# A nanobody against a bacterial monooxygenase

The target was a bacterial monooxygenase, or possibly one domain of it: MNRVSSAAGRDTGISDRTPENPVRVILWCRQPTAGPADLQAAYHEVSGRLQGTEGLLGNALWESVLDPGGWLVVSEWVSFAAFRRWEQGPEHRAATAPLRPYQDATRSRTYDLYRVRAAY

The starting nanobody, numbered sequentially along its chain: QVQLQESGGGLVQAGGSLRLSCAASGSTYIYDEMTWYRQAPGKQREWVATMDSDGSTIYASSVEGRFTLSRDNAKNTVYLQMNSLKPEDTAVYYCNLGRWRAQYWGQGTQVTVSS

The two are predicted to dock like this:
């Protein structure tokens, strides 16, 4: 999703804002040696807990085709600010706890963030 | 436009069975991921079971062994067979069909399990 930033602010009872680009959050995961079922269950539990979260546009579970056992949990947020409000809020740790055992321990970050500058 | 309609809920005694249906209309959606969630009054939405696009299934531990997903491609319908029902299964059951940002929800069907 591409959004062209507007310089205009408006305050007619609605917040004055420059449009912000969506962000995508990437969480690297690895499946257990016993197989992916527990990771998949954890993803679905987290997704149920996140339903209705302000600013969350969607999420997905991606299995790597080229790196057997590698997985991504990806989410998209209306803006970086929306993601940060949720991340800094009181519920995020409990909501995402089921996924923590599957985070890829070999990575220096638990997640990464990308601003969407163009999409078709 | 995708529309989902759940059906098959009702009142049943503990130990009984119900079969829920989630019928999709608009195009061929049964090849997408189909998930059942449930929500009781005053509680957060709880994941129940998911059928992946390849037909594989996974279940929440609270229902595994009692609930079974199946699908009928000709009818664009996924079924949740619920056996050995308990009062704790009382909830509105919702089906979800979606990819990434294009998610669709049904209106829900009430399941009430009396002791």
């Amino acid at each position: 999703m591409n959004r062209v930033s507007s310089a205009a602010g408006r305050d007619t009872g609605i917040s004055d804002r420059t449009p912000e680009n969506p962000v995508r959050v990437i969480l690297w995961c690895r499946q257990p040696t016993a197989g992916p079922a527990d990771l998949q269950a954890a993803y679905h539990e987290v997704s149920g807990r996140l339903q209705g979260t302000e600013g969350l546009l969607g999420n997905a579970l991606w299995e790597s085709v080229l790196d057997p056992g590698g997985w991504l949990v990806v989410s998209e947020w209306v803006s970086f600010a929306a993601f940060r409000r949720w991340e800094q809020g009181p519920e995020h740790r409990a909501a995402t706890a089921p996924l923590r055992p599957y985070q890829d321990a070999t990575r220096s970050r638990t997640y990464d963030l990308y601003r969407v500058r163009a999409a078709y | 436009q995708v529309q989902l309609q759940e059906s098959g809920g009702g009142l049943v005694q503990a130990g009984g069975s119900l079969r829920l249906s989630c019928a999709a209309s608009g195009s061929t959606y049964i090849y997408d991921e189909m998930t059942w969630y449930r929500q009781a009054p005053g509680k957060q939405r709880e994941w129940v079971a998911t059928m992946d696009s390849d037909g594989s299934t996974i279940y929440a531990s609270s229902v595994e062994g009692r609930f079974t997903l199946s699908r009928d491609n000709a009818k664009n319908t996924v079924y949740l067979q619920m056996n050995s029902l308990k009062p704790e299964d009382t909830a509105v059951y919702y089906c979800n069909l979606g990819r990434w940002r294009a998610q669709y929800w049904g209106q829900g069907t009430q399941v009430t399990v009396s002791s």

All structures and binding outcomes described here were computed, and none was measured in an experiment.

## CDR3 and the target's strands

R101S, in CDR3, made the modelled interaction far weaker than in the starting design, which served as the first baseline. Arg101 had rested against the target's Leu57 and formed a salt bridge with its Glu76. Serine is short and uncharged, so it probably could do neither, and the variant could not be placed reliably on the target.

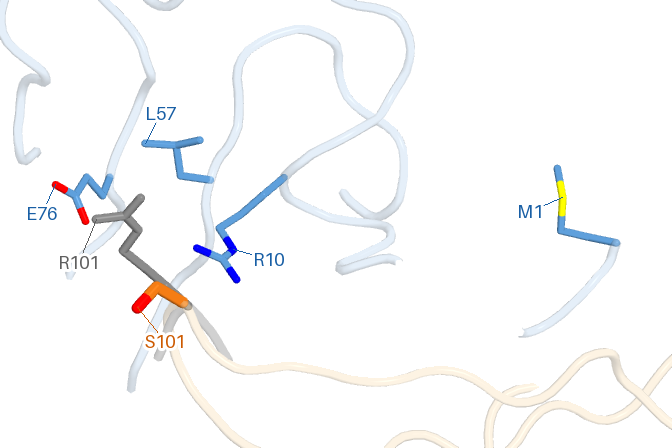
R101S beside target Leu57 and Glu76, with the old side chain in gray, the new one in orange and target residues in blue. These views use one predicted model apiece and draw its polar contacts as dashes; the discussion ignores those that don't recur across predictions.

With W100H, next door in CDR3, the modelled interface deteriorated sharply. Trp100 had lain across six residues of the target's strands: Arg24, Asn59, Ala60, Val74, Ser75 and Glu76. The histidine variant had no dependable binding position, suggesting that a smaller, more polar ring could not replace the broad indole.

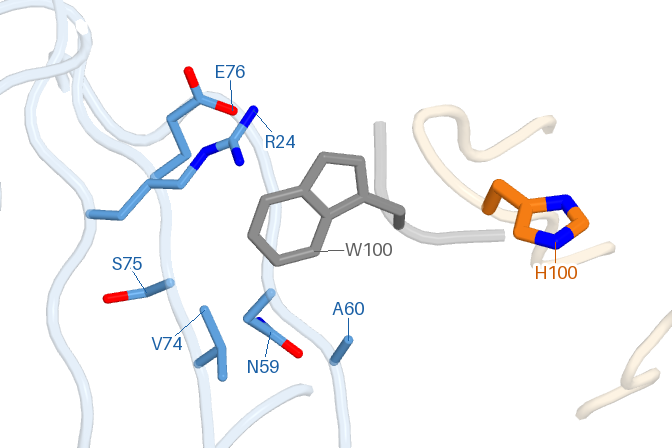
W100H, laid onto the baseline pose, with target Arg24, Asn59, Ala60, Val74, Ser75 and Glu76.

Combining E33N in CDR1, T50L in CDR2 and W100I also left the modelled interaction much weaker. Glu33 had grazed the target's His44, and Thr50 had hydrogen-bonded to it. Leucine cannot make that side-chain bond, and isoleucine lacks tryptophan's flat face. The variant's placement was uncertain, and the three effects could not be separated.

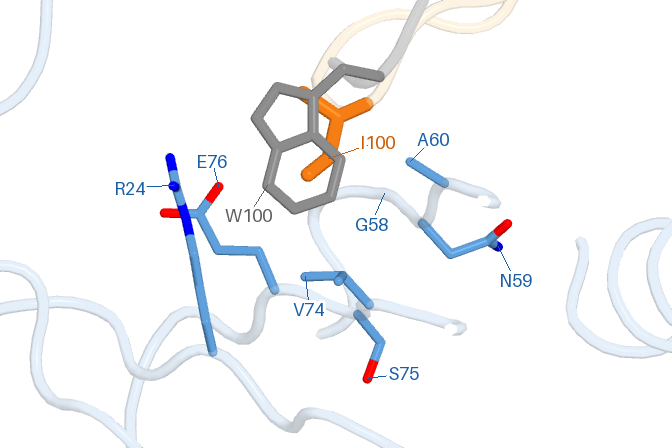
W100I among target Arg24, Gly58, Asn59, Ala60, Val74, Ser75 and Glu76.

## CDR1, CDR2 and the target's helix

The CDR2 mutation I58L improved the modelled interface. Ile58 had touched Gln40 and His44 on the target's helix, whereas Leu58 reached Ala37, Gln40 and Ala41. Leucine branches farther from the backbone, which may have suited the surface formed by the two small alanines. The gain came although the binder's Arg101 now sat near the target's like-charged Arg24. This variant became the baseline.

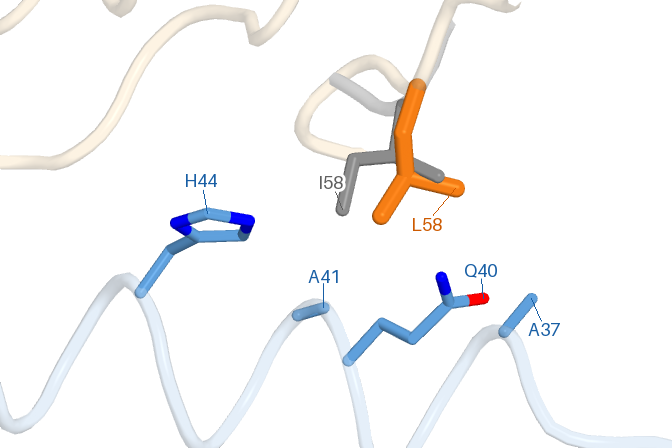
I58L with target Ala37, Gln40, Ala41 and His44.

T50S left the modelled interaction about as strong as before. In the new baseline, Thr50 leaned on the target's His44 without a hydrogen bond; serine kept the contact and formed the bond. An added hydrogen bond need not bring a net gain, since polar groups give up bonds to water to make it. Threonine stayed.

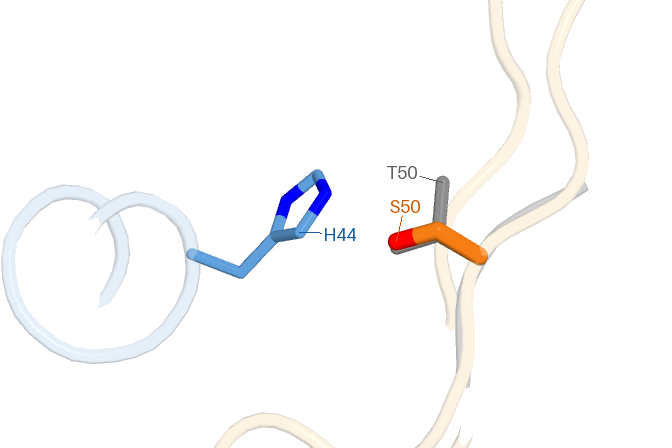
T50S next to target His44.

Together, E33T, L58I and the CDR3 mutation A102R produced no clear change in the modelled interface. Thr33 lost glutamate's marginal contact with the target's His44, Ile58 kept only Gln40 of leucine's three partners, and position 102 made no lasting contact with either side chain. Another mutation may have offset the return to isoleucine, but this was not isolated. None was kept.

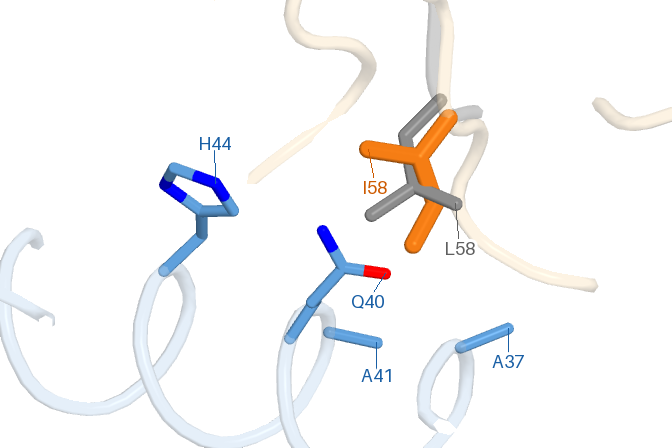
L58I with target Ala37, Gln40, Ala41 and His44.

A much weaker modelled interaction followed T35D, in CDR1. Thr35 had only brushed the target's His44, yet the aspartate variant had no trustworthy placement. So light a contact did not explain the loss, though a charge may have been costly in this part of the interface.

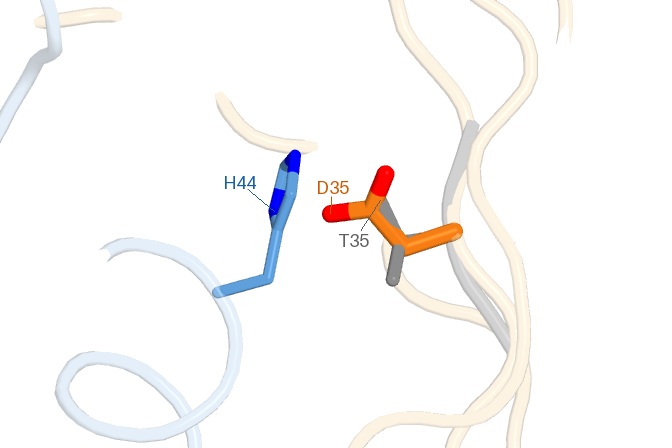
T35D, laid onto the baseline pose, near target His44.

With E33A alone, the modelled interaction became stronger. Glu33 had been at the fringe of the target's His44, and alanine made no persistent contact. The benefit therefore seemed to come from removing the acidic side chain, although the contacts did not show why. Ala33 joined Leu58 in the baseline.

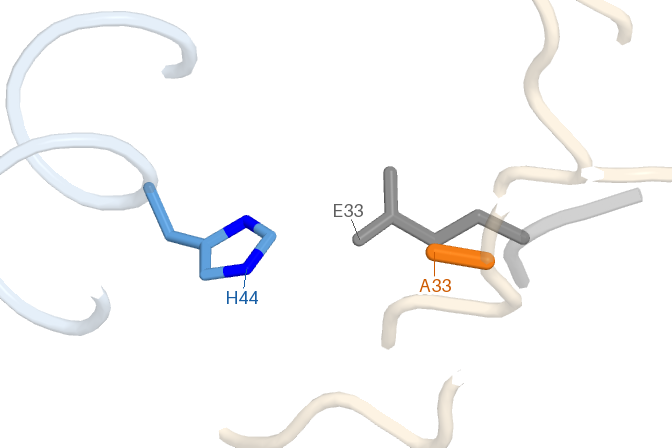
E33A near target His44.

## Across the helix and strands

The modelled interface deteriorated greatly under T35G, W100F and R101Q. Gly35 lost the faint contact with the target's His44. Phe100 touched Arg24, Asn59, Ala60 and Val74 but no longer reached Ser75 or Glu76. Gln101 replaced the salt bridge to Glu76 with a hydrogen bond and let go of Leu57. A new hydrogen bond from the binder's Asp52 to the target's Gln40 did not compensate. A smaller ring and a lost charge were both plausible causes, and the variant was dropped.

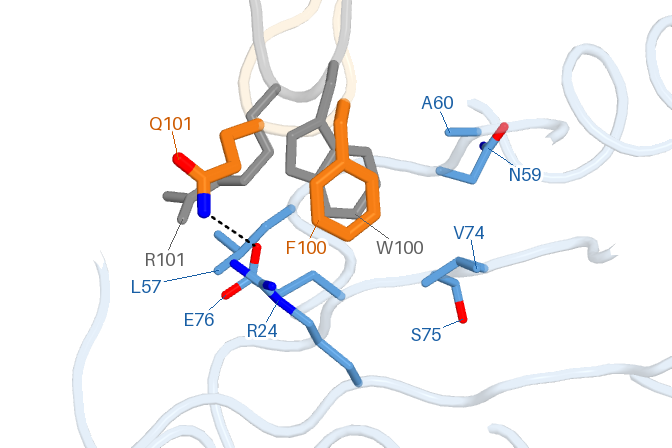
W100F and R101Q with target Arg24, Leu57, Asn59, Ala60, Val74, Ser75 and Glu76.

I30S in CDR1, together with R101K and A102D, strengthened the modelled interaction. Lysine, also long and positively charged, preserved arginine's contact with the target's Leu57, its salt bridge to Glu76 and its proximity to Arg24. Positions 30 and 102 had no sustained target contact before or after, while the binder's framework Arg45 picked up a contact with the target's Gln51. No single mutation could be credited, and all three entered the baseline.

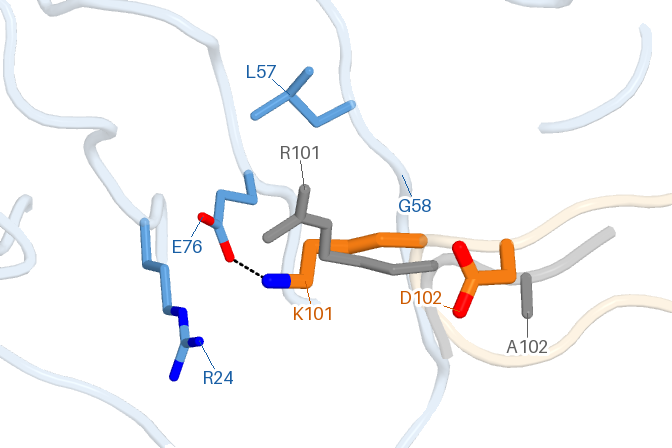
R101K and A102D with target Arg24, Leu57, Gly58 and Glu76.

After T35A, T50K and the CDR2 mutation D52Y, the modelled interaction was far weaker. The baseline's two threonines had touched the target's His44, Thr35 only lightly, and Asp52 had hydrogen-bonded to Gln40. Lysine and tyrosine may have crowded the helix, but without a reliable placement for the variant this remained conjecture.

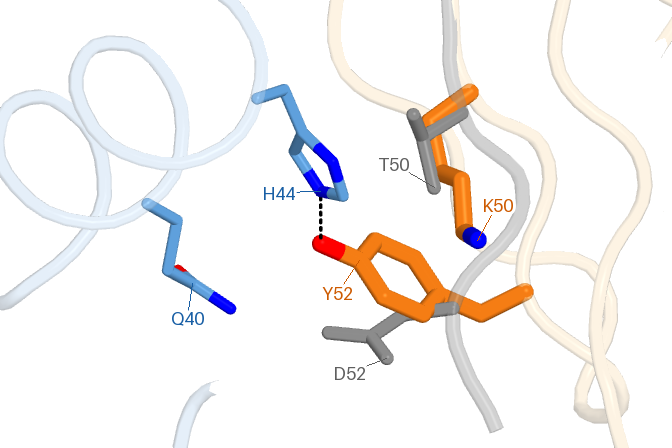
D52Y and T50K with target Gln40 and His44.

## The CDR1 edge of the interface

A33D caused the modelled interface to deteriorate. Neither alanine nor aspartate held a contact with the target, and the variant even gained one between the binder's framework Gln44 and the target's Arg49. The contacts thus offered no explanation. Still, alanine had now outperformed both acidic residues, suggesting that negative charge was unwelcome at position 33.

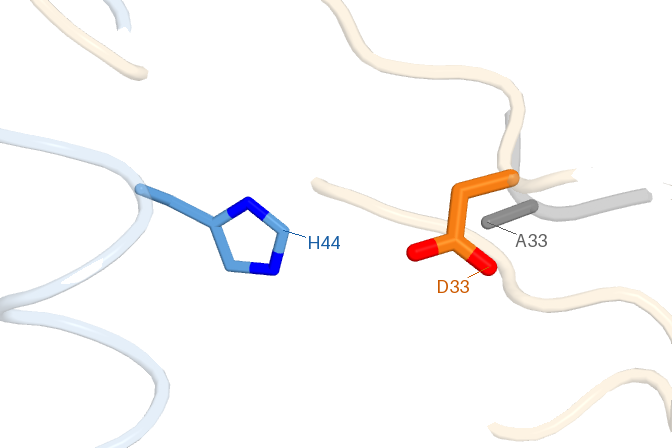
A33D near target His44.

T28I, also in CDR1, made little difference to the modelled interaction. Neither side chain engaged the target, so the added hydrophobic surface apparently had nothing to bury against. The baseline kept Thr28.

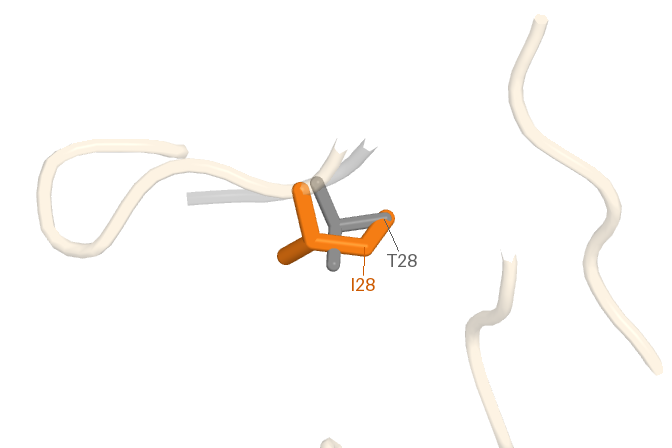
T28I, with no target residue close enough to be drawn.

## The CDR loops and their partners

W100D weakened the modelled interaction drastically. In this baseline, Trp100 covered its six original target partners plus Gly58, and its backbone hydrogen-bonded to that of Asn59. Aspartate held none of these contacts, and the neighboring Lys101 lost the target's Leu57 and moved away from Arg24. A small, charged side chain was probably a poor match for a patch that included Ala60, Val74 and the acidic Glu76.

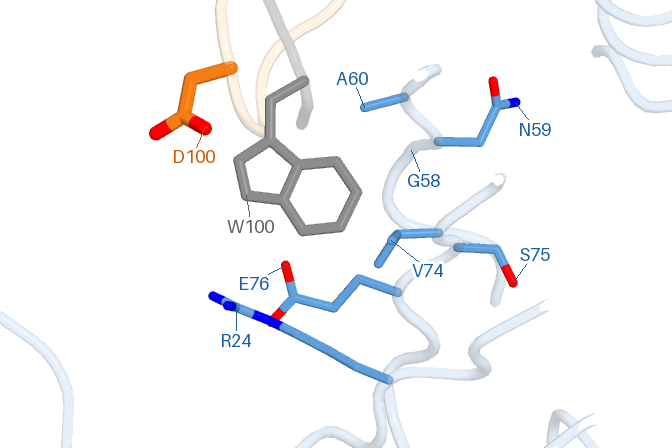
W100D among target Arg24, Gly58, Asn59, Ala60, Val74, Ser75 and Glu76.

The variant carrying T50N, L58Y and K101R had a weaker modelled interaction. Asn50 still touched the target's His44, but Tyr58 retained only Gln40 and lost Ala37. Arg101 kept the Glu76 salt bridge while losing Leu57. The two lost nonpolar contacts may have mattered, though no mutation was tested alone here, and the baseline stood.

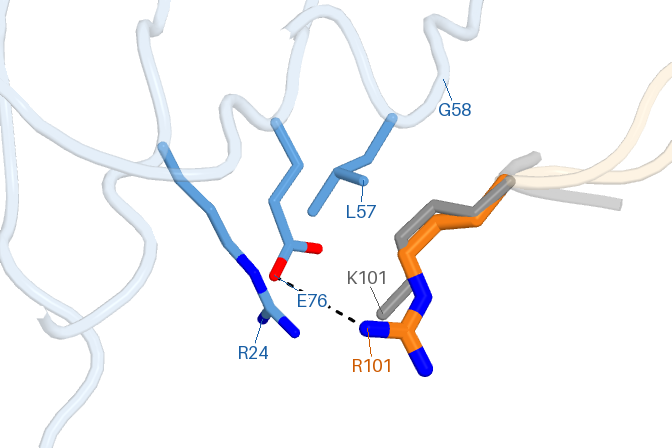
K101R with target Arg24, Leu57, Gly58 and Glu76.

The modelled interface was essentially unchanged by Y29S in CDR1. Neither tyrosine nor serine had a stable target contact, so this ring, unlike that of Trp100, appeared dispensable. The mutation was not carried forward.

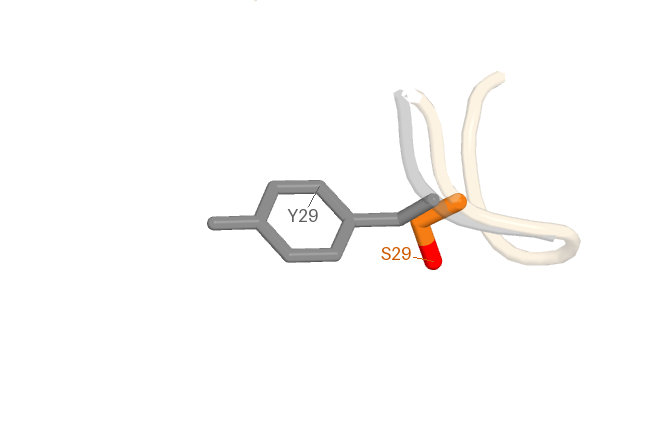
Y29S, with no target residue close enough to be drawn.

Q103N, in CDR3, likewise left the modelled interaction at about the same strength. Neither amide engaged the target. The binder's Trp100 lost its contact with the target's Gly58, and Lys101 lost Leu57, which suggested that these two contacts were not essential. Gln103 was retained.

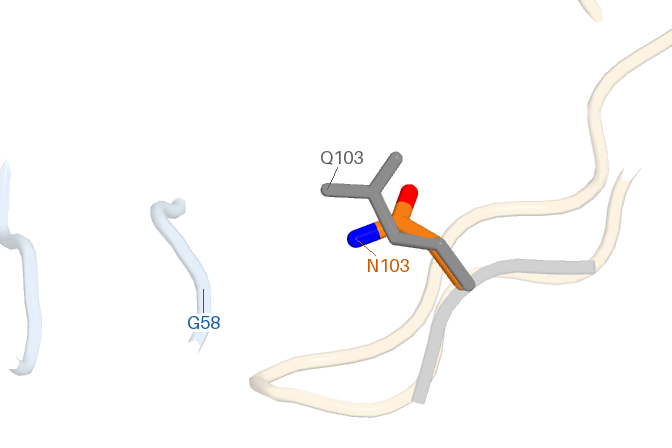
Q103N near target Gly58.

## What the target wants from a binder

The best design carried I30S, E33A, I58L, R101K and A102D. Its modelled interaction was far stronger than that of the starting nanobody, although the interface was predicted with only moderate confidence.

Its sequence was: QVQLQESGGGLVQAGGSLRLSCAASGSTYSYDAMTWYRQAPGKQREWVATMDSDGSTLYASSVEGRFTLSRDNAKNTVYLQMNSLKPEDTAVYYCNLGRWKDQYWGQGTQVTVSS

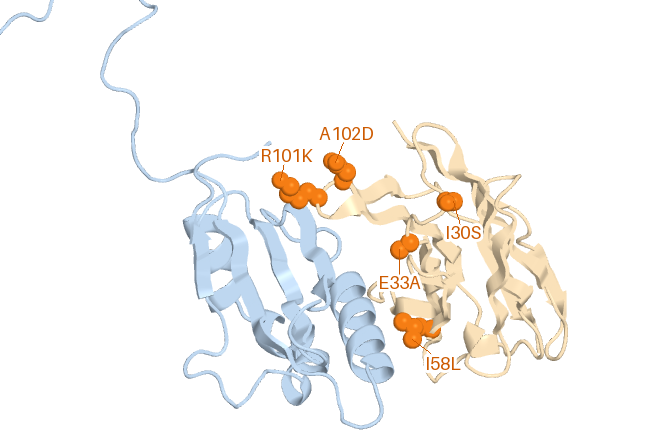
The final complex, with the target in pale blue, the binder in pale orange and the side chains that differ from the start as orange spheres.

On the target's strands, the predictions favored tryptophan at binder position 100, spread over the patch around Asn59, Ala60 and Val74. Beside it, they favored a long, positive side chain at 101, lysine or arginine, paired with the target's Glu76. Every variant that gave up the tryptophan or this charge fared far worse.

Along the helix, they favored leucine at binder position 58 against the target's Ala37 and Gln40, and threonine or serine at 50 against His44. Alanine was preferred at 33, and the best design kept Thr35 and the Asp52 hydrogen bond to Gln40. The framework, which was never varied, completed the interface: Tyr37 touched the target's Gly48 and hydrogen-bonded to the His44 backbone, Trp47 lay against Ala41 and His44, and Arg45 and Trp105 met Gln51.

The predictions argued against acidic residues at binder positions 33, 35 and 100. More tentatively, since the evidence came from combined mutations, they disfavored bulkier side chains at 50, 52 and 58. Positions 28, 29 and 103 tolerated the substitutions tried but gained nothing from them.